# Fitting an antibody to an anti-sigma factor antagonist

The target is an anti-sigma factor antagonist from Streptosporangiales: MPSLTFSSQHLPGVTVIAVAGTIDTTTAHLLDDYIRRTCHHGDHIVLDLSEVPYMRGSALHVLLQTHLATQRDGAALHLASLQPGPARLLRVTEVEGMLNVHQGVEQAIRAALQAARPSPVGGPVS

The starting binder is an antibody Fv: VH: QVQLVQSGAEVKKPGASVKVSCKGSGYDFTKYLIHWVRQAPGQRLEWIGEIFPVVSDAKYNQKFKGRVTLTVDISASTAYMELSSLRSEDTAVYYCARQLIKKGIGFDIWGQGTLVTVSS VL: DVVMTQSPLSLPVTPGEPASISCRSSQSLLTRFGGFLLNWYLQKPGQSPQLLIYGLSNRASGVPDRFSGSGSGTDFTLKISRVEAEDVGVYYCMQSRYLPFTFGQGTKVEIK

Predicted complex (target, then binder):
């Protein structure tokens, strides 16, 4: 039985994924596979990590590659509700500064929905 | 202060390999992708590939399939591009450039370029 | 591969006058939320390229406000409101929406 489980909710331009369990070398591919199958093309992605007590380095690869792919679609990856262990992993590896990290899921969803609003054609002002 | 410094010019014969280095200084090397771009005489800029230093993960332009390898030495803040089976049409100036990982800004700092000449 | 086509390829200018460079992509660069992944670089004589504009219209740090980018769909424009002597060089557009990233041919801006 896999030690990592998922649920998702689709909002306008945003896919929210709740992740539960440990993300390590034996489970990281499950997260990657779920994201690929579940996210609508070009969505902003919110990962609710409130039920993820442990992460290992293999999780970083999935998170960072997802972030880059999402940027090329004009969207972003958001992480929410990191537990102390995963938060420490991101800090000591300096990956925290590379990603959009939020205290809570509501904050992450609000940021993603705001970014998902259509801008005027040609983004005339930054 | 913030700069990418590349290795010096190279003259190679067809069939040889070349390895160009790109050393970053004055910034946190791990927060940026490193891209490689070349410019043959009188031609447009051409993207070769990119490498993600923290995970040593690279993506390549299919045009160079099997001939290019991108690597990084994080402890030395240095990226490398190796191009093998060189041909005369590989004569070009090769640039490295950085791109911030957190935000999709373009290539904001470029190396000075490395001229690679392939001749018999 | 997305083909990027610039026009004109050579642009002689008089300092103080405006200049305009067009770039066309073979595919739309529009993202789902209305942005465009289109960038502009300047390569001054004897130098490496430098970033001017990213994401269609955002000026890079230190770039004067006389430079502006705009466009829609597949048609993009870089404008220089008043050309200065230091603006000579070759201007390139680059799309960063699809791999591989691709550049236009370049537009050589030079003083008449």
């Amino acid at each position: 039985m896999p030690s990592l489980t998922f649920s998702s909710q689709h909002l306008p331009g945003v896919t929210v994924i709740a992740v539960a369990g440990t993300i390590d070398t034996t489970t990281a591919h499950l997260l990657d596979d779920y994201i690929r199958r579940t996210c609508h093309h070009g969505d902003h992605i919110v990962l609710d990590l409130s039920e993820v007590p442990y992460m290992r380095g293999s999780a970083l690869h999935v998170l960072l590659q997802t972030h880059l792919a999402t940027q090329r679609d004009g969207a972003a990856l958001h992480l929410a509700s990191l537990q102390p262990g995963p938060a420490r992993l991101l800090r000591v590896t300096e990956v925290e500064g590379m990603l959009n990290v939020h205290q809570g899921v509501e904050q992450a969803i609000r940021a993603a929905l705001q970014a998902a609003r259509p801008s005027p054609v040609g983004g005339p002002v930054s | 202060q913030v700069q990418l410094v590349q290795s010096g010019a190279e003259v190679k014969k067809p069939g040889a390999s070349v390895k160009v280095s790109c050393k970053g200084s004055g910034y946190d090397f791990t927060k940026y992708l490193i891209h490689w771009v070349r410019q043959a005489p009188g031609q447009r800029l051409e993207w070769i590939g990119e490498i993600f230093p923290v995970v040593s993960d690279a993506k390549y332009n299919q045009k160079f399939k099997g001939r290019v390898t991108l690597t990084v030495d994080i402890s030395a803040s240095t990226a490398y591009m190796e191009l093998s089976s060189l041909r005369s049409e590989d004569t070009a100036v090769y640039y490295c450039a950085r791109q911030l990982i957190k935000k999709g800004i373009g290539f904001d700092i470029w190396g000075q370029g490395t001229l690679v000449t392939v001749s018999s | 591969d997305v083909v990027m086509t610039q026009s004109p390829l050579s642009l002689p200018v008089t300092p103080g006058e405006p200049a305009s460079i067009s770039c066309r992509s073979s595919q739309s660069l529009l993202t789902r939320f209305g942005g465009f992944l289109l960038n502009w670089y300047l390569q001054k004589p004897g130098q490496s390229p430098q970033l001017l504009i990213y994401g269609l219209s955002n000026r890079a740090s230190g770039v004067p406000d006389r430079f502006s980018g705009s466009g829609s769909g597949t048609d993009f424009t870089l404008k220089i409101s008043r050309v200065e002597a230091e603006d000579v060089g070759v201007y390139y557009c680059m799309q960063s929406r699809y791999l591989p990233f691709t550049f236009g041919q370049g537009t050589k801006v030079e003083i008449k």

The site includes the target helix around Leu64, Leu68 and Arg72, a neighbouring stretch from Glu94 to Asn100, a loop around Asp43 and the C-terminal tail. Binder residues carry H: or L: for the heavy or light chain, and target residues have no prefix. Numbering is sequential along each chain.

All structures and binding outcomes here come from computation, not from measurement. Each round tests one mutation against the working design, the best variant so far.

## The light chain's CDR-L1 loop

Problem 1: Is mutating L: phenylalanine 33 to isoleucine expected to increase affinity for the target?

Solution: No; a large decrease is expected. L:Phe33 rests against Gly13, His44 and Ala116, and forms a backbone-to-backbone hydrogen bond with Ser119. The variant cannot be placed reliably on the target, so its contacts are unknown. The broad, flat ring may fill a space that a smaller, branched side chain cannot. Phenylalanine stays.

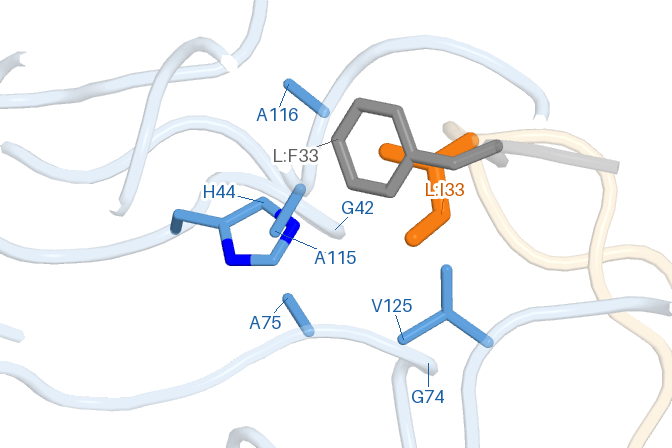
L: phenylalanine 33 (gray) to isoleucine (orange), with target residues including His44 and Ala116 in blue. The close-ups each come from a single predicted structure, whose polar contacts are dashed; the discussion ignores those that don't recur across predictions.

Problem 2: Does changing L: phenylalanine 36 to isoleucine strengthen the binder's hold?

Solution: Yes, predicted binding strengthens, and L:Ile36 joins the working design. The phenylalanine lies against Gly122 in the tail, whereas isoleucine only grazes Gly123. These contacts do not explain the gain, though the tail might settle more easily beside a smaller residue.

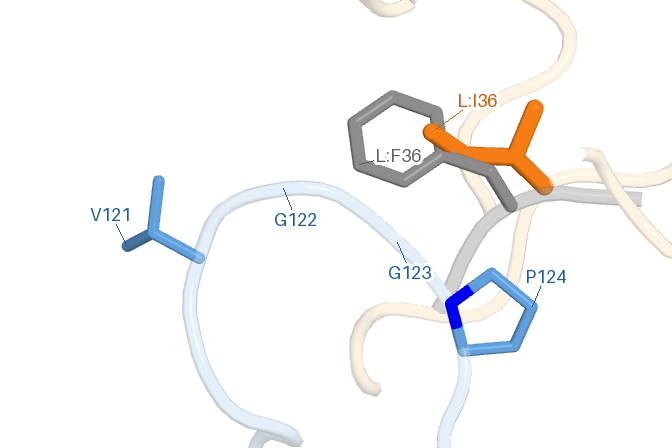
L: phenylalanine 36 to isoleucine, beside target Val121 through Pro124.

## The heavy-chain loops

Problem 3: Is the H: lysine 103 to leucine variant worse at binding than the working design?

Solution: Yes, it is predicted to be far worse, so lysine stays. H:Lys103, in CDR-H3, only brushes Gln71, and the leucine variant yields no trustworthy model of the complex. So faint a contact cannot account for the loss; perhaps a hydrophobic residue here disturbs the loop's shape.

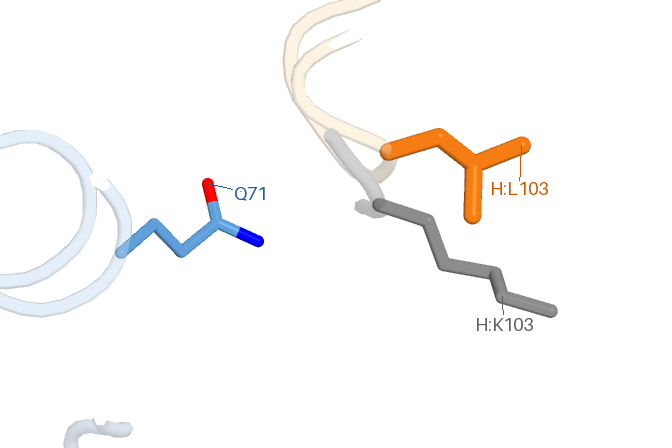
H: lysine 103 to leucine, near target Gln71.

Problem 4: Tighter or looser binding after changing H: aspartate 28 to asparagine?

Solution: Much tighter, in the prediction. H:Asp28, in CDR-H1, puts a negative charge close to the negative Glu94. Asparagine is nearly the same size but neutral, and it forms a hydrogen bond with that glutamate. Trading repulsion for attraction is the likely reason for the gain. H:Asn28 is carried forward.

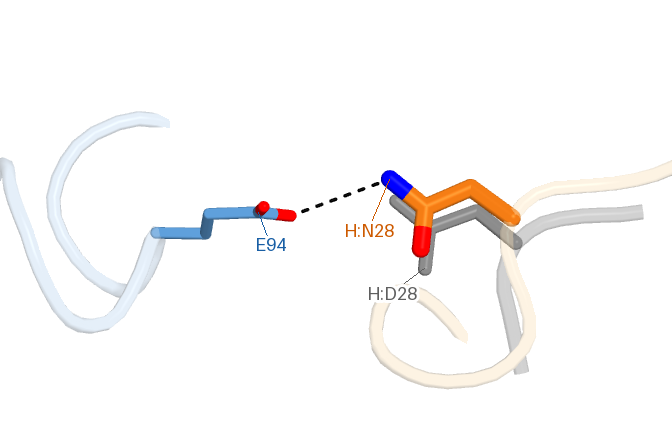
H: aspartate 28 to asparagine, near target Glu94.

Problem 5: Is mutating H: phenylalanine 52 to isoleucine expected to raise affinity?

Solution: Yes, a large increase is expected, and H:Ile52 enters the working design. In CDR-H2, the phenylalanine contacts Leu64, Leu68 and Met98, while isoleucine sits on Leu64, Gln65 and Leu68.

The effects spread. H:Val54 gains contact with Val95, and L:Leu99 with Arg72. Meanwhile H:Glu50 loses its salt bridge to Arg72, and H:Lys59 its hydrogen bond to Gln65. The smaller side chain may let the hydrophobic surfaces fit together well enough to outweigh those polar losses.

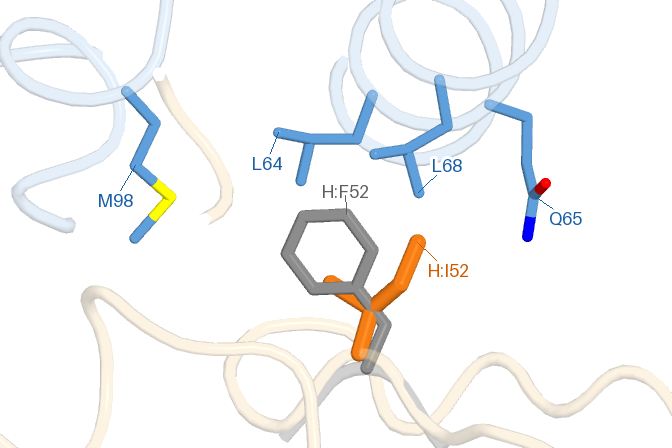
H: phenylalanine 52 to isoleucine, with target Leu64, Gln65, Leu68 and Met98.

## The Asp43 loop and the helix face

Problem 6: Does changing L: arginine 32 to lysine strengthen the hold on the target?

Solution: No, modelled binding stays roughly where it was. Either residue at this CDR-L1 position forms a salt bridge with Asp43, touches Gly42 and hydrogen-bonds to the His41 backbone. Both long, positive side chains appear to do the same job. Arginine stays.

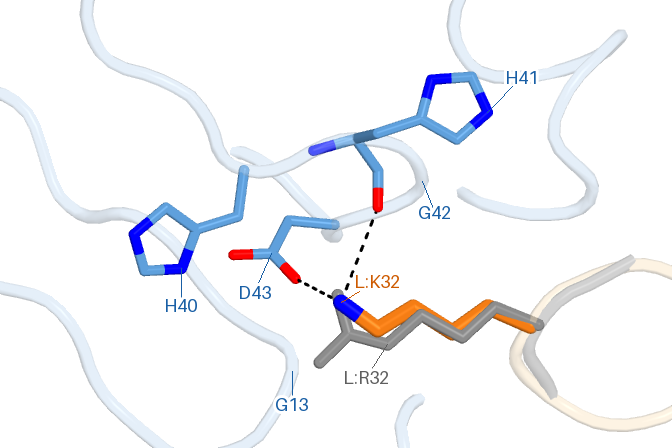
L: arginine 32 to lysine, beside target His41, Gly42 and Asp43.

Problem 7: Does the H: aspartate 57 to threonine variant bind worse than the working design?

Solution: No, it is computed to be equivalent. H:Asp57, in CDR-H2, leans on His61 and hydrogen-bonds to it. Threonine keeps a bond to His61 and shifts its packing to Gln65, suggesting that the negative charge is dispensable. Aspartate is retained.

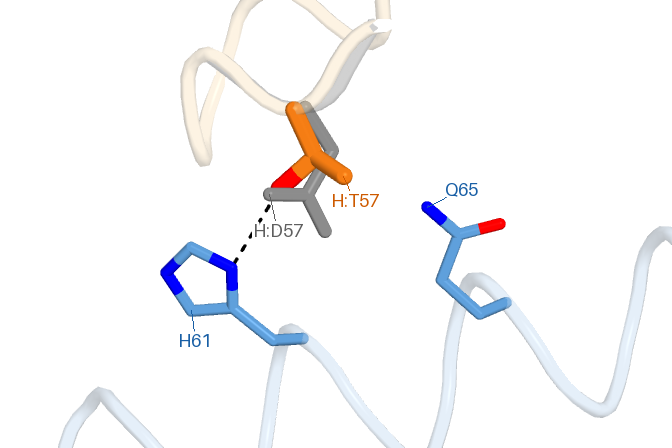
H: aspartate 57 to threonine, with target His61 and Gln65.

Problem 8: Tighter or looser after changing L: phenylalanine 101 to isoleucine?

Solution: Neither, really, according to the prediction. The CDR-L3 ring lies against Arg72, while isoleucine finds no lasting contact with the target. That packing seems to contribute little, and the working design is unchanged.

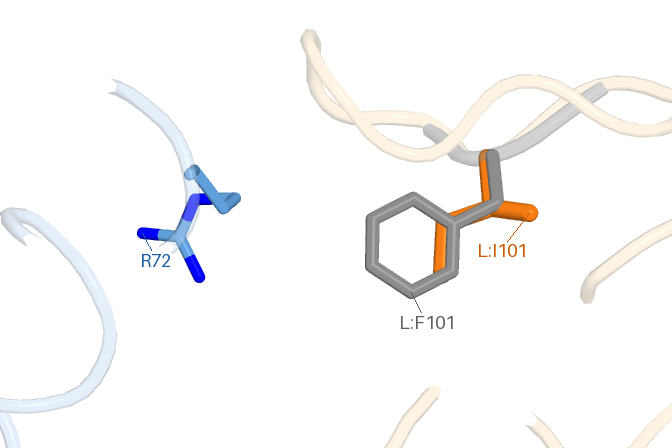
L: phenylalanine 101 to isoleucine, near target Arg72.

Problem 9: Is mutating L: arginine 97 to methionine expected to increase affinity?

Solution: No; essentially no change is expected, and arginine stays. L:Arg97, also in CDR-L3, makes a salt bridge with Asp73 and a hydrogen bond to the Arg72 backbone. Methionine gives up both and hardly reaches Arg72. Possibly those bonds only just repay the cost of pulling charged groups away from water.

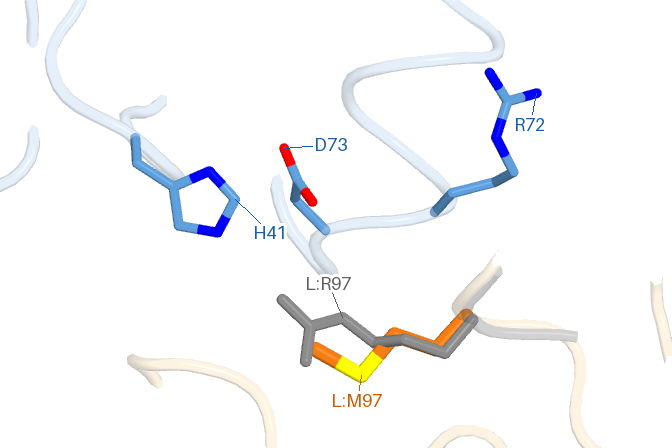
L: arginine 97 to methionine, with target His41, Arg72 and Asp73.

Problem 10: Does changing H: leucine 33 to methionine strengthen the binder's grip?

Solution: No, predicted binding is about level. Both side chains reach from CDR-H1 to Leu68, and their similar size and hydrophobic character probably make them interchangeable. Leucine remains.

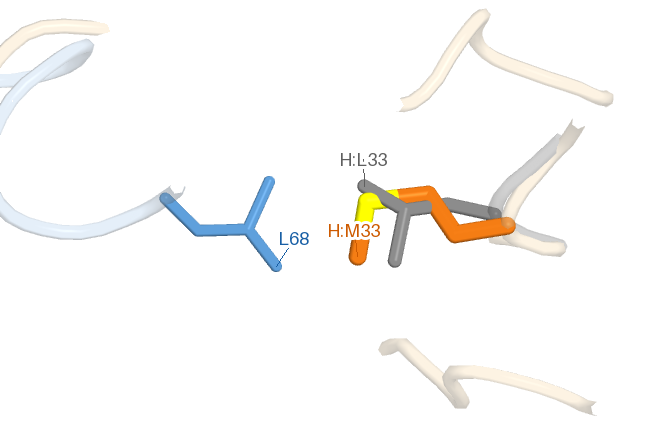
H: leucine 33 to methionine, beside target Leu68.

## The tail and the surroundings of Gln71

Problem 11: Is the L: serine 57 to lysine variant a poorer binder than the working design?

Solution: No, the two are modelled as equivalent. Serine, in CDR-L2, skims Gly122, and the longer lysine makes fuller contact with it. Glycine offers no side chain or opposite charge, which may be why the extra reach adds so little. Serine stays.

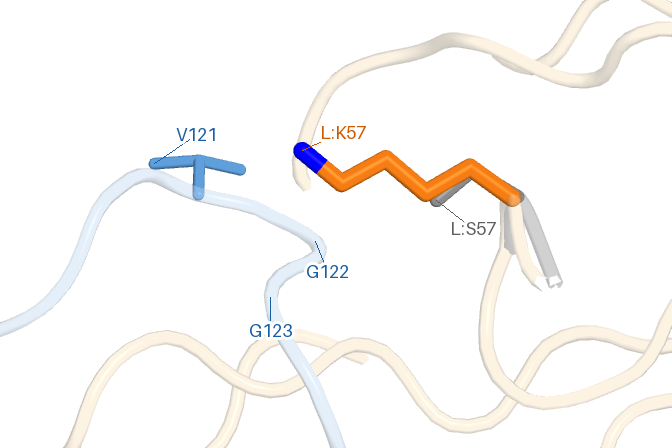
L: serine 57 to lysine, with target Val121, Gly122 and Gly123.

Problem 12: Tighter or looser after changing H: lysine 102 to threonine?

Solution: Looser, by prediction, so lysine is kept. In CDR-H3, H:Lys102 hydrogen-bonds through its backbone to His67 and Gln71, and rests against Met98 and Leu99. Threonine keeps the Gln71 and Met98 contacts but loses the others, while H:Glu50 regains its salt bridge with Arg72. A short side chain that branches near the backbone may shift the loop away from His67.

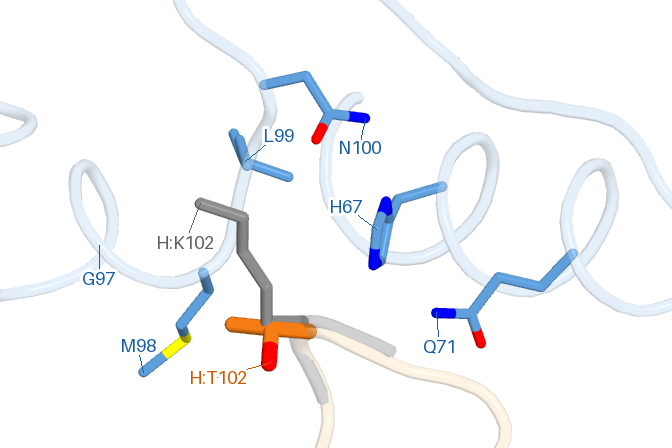
H: lysine 102 to threonine, with target His67, Gln71, Met98 and Leu99.

Problem 13: Is mutating L: leucine 99 to glutamate expected to raise affinity?

Solution: No; about the same affinity is expected. This CDR-L3 leucine lies against Arg72. Glutamate forms a salt bridge with it instead, and the bridge from H:Glu50 to Arg72 returns too. Charge pairing seems to be worth no more here than the packing it replaces. Leucine stays.

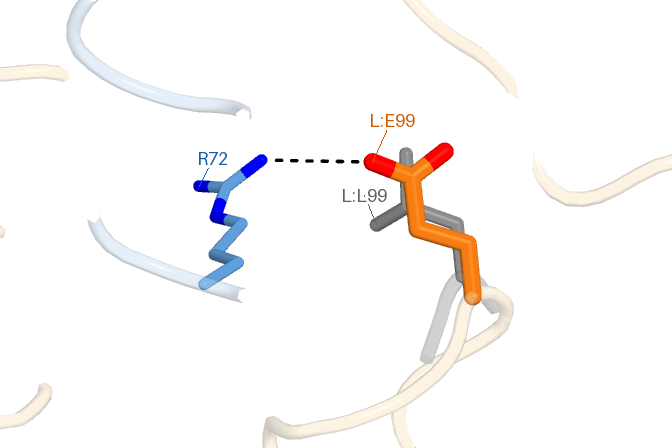
L: leucine 99 to glutamate, near target Arg72.

Problem 14: Does changing H: lysine 102 to glutamate strengthen the hold on the target?

Solution: No, computed binding stays much as it was, and lysine remains. Glutamate preserves the backbone bonds to His67 and Gln71 and the contact with Met98, but loses target Leu99. Elsewhere, Arg72 regains its bridge with H:Glu50 and loses contact with L:Leu99.

Threonine also loses target Leu99, so its weaker predicted binding more plausibly reflects the missing His67 bond. The positive charge appears unnecessary, since even reversing it is tolerated.

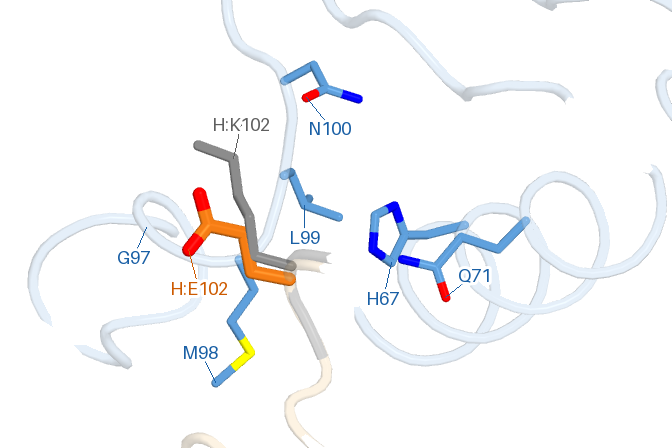
H: lysine 102 to glutamate, with target His67, Gln71, Met98 and Leu99.

## The whole interface

The best design of the series carries L: phenylalanine 36 to isoleucine, H: aspartate 28 to asparagine and H: phenylalanine 52 to isoleucine. It is predicted to bind far better than the start, and its interface is modelled with confidence.

Its sequence is: VH: QVQLVQSGAEVKKPGASVKVSCKGSGYNFTKYLIHWVRQAPGQRLEWIGEIIPVVSDAKYNQKFKGRVTLTVDISASTAYMELSSLRSEDTAVYYCARQLIKKGIGFDIWGQGTLVTVSS VL: DVVMTQSPLSLPVTPGEPASISCRSSQSLLTRFGGILLNWYLQKPGQSPQLLIYGLSNRASGVPDRFSGSGSGTDFTLKISRVEAEDVGVYYCMQSRYLPFTFGQGTKVEIK

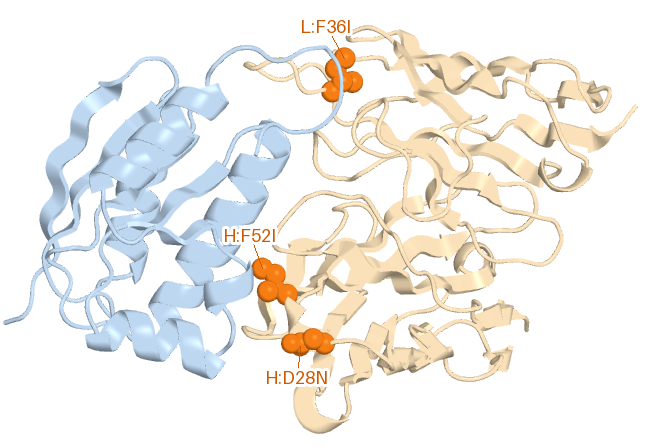
The final complex, with the target in pale blue, the binder in pale orange and side chains that differ from the start as orange spheres.

On the heavy chain, the predictions favor compact hydrophobic side chains against the target's hydrophobic patch. H:Ile52 suits Leu64 and Leu68 better than phenylalanine does, with H:Leu33, H:Val54 and H:Val55 packing around it. Opposite Glu94, they favor a neutral hydrogen-bond donor, H:Asn28, over an acid. In CDR-H3, the backbones of H:Ile101 and H:Lys102 hold His67 and Gln71, and either lysine or glutamate serves at H:102.

On the light chain, they favor the aromatic L:Phe33 against Gly13, His44 and Ala116, but the smaller L:Ile36 at the tail, where it ends up touching Val121. Either arginine or lysine at L:32 pairs with Asp43. The contacts around Arg72 and Asp73 are forgiving when changed singly, and adding or removing salt bridges there leaves predicted affinity about level.

The choices to avoid, by these predictions, are a negative charge at H:28, phenylalanine at H:52 or L:36, isoleucine at L:33, threonine at H:102, and leucine in place of H:Lys103, however little that lysine seems to touch.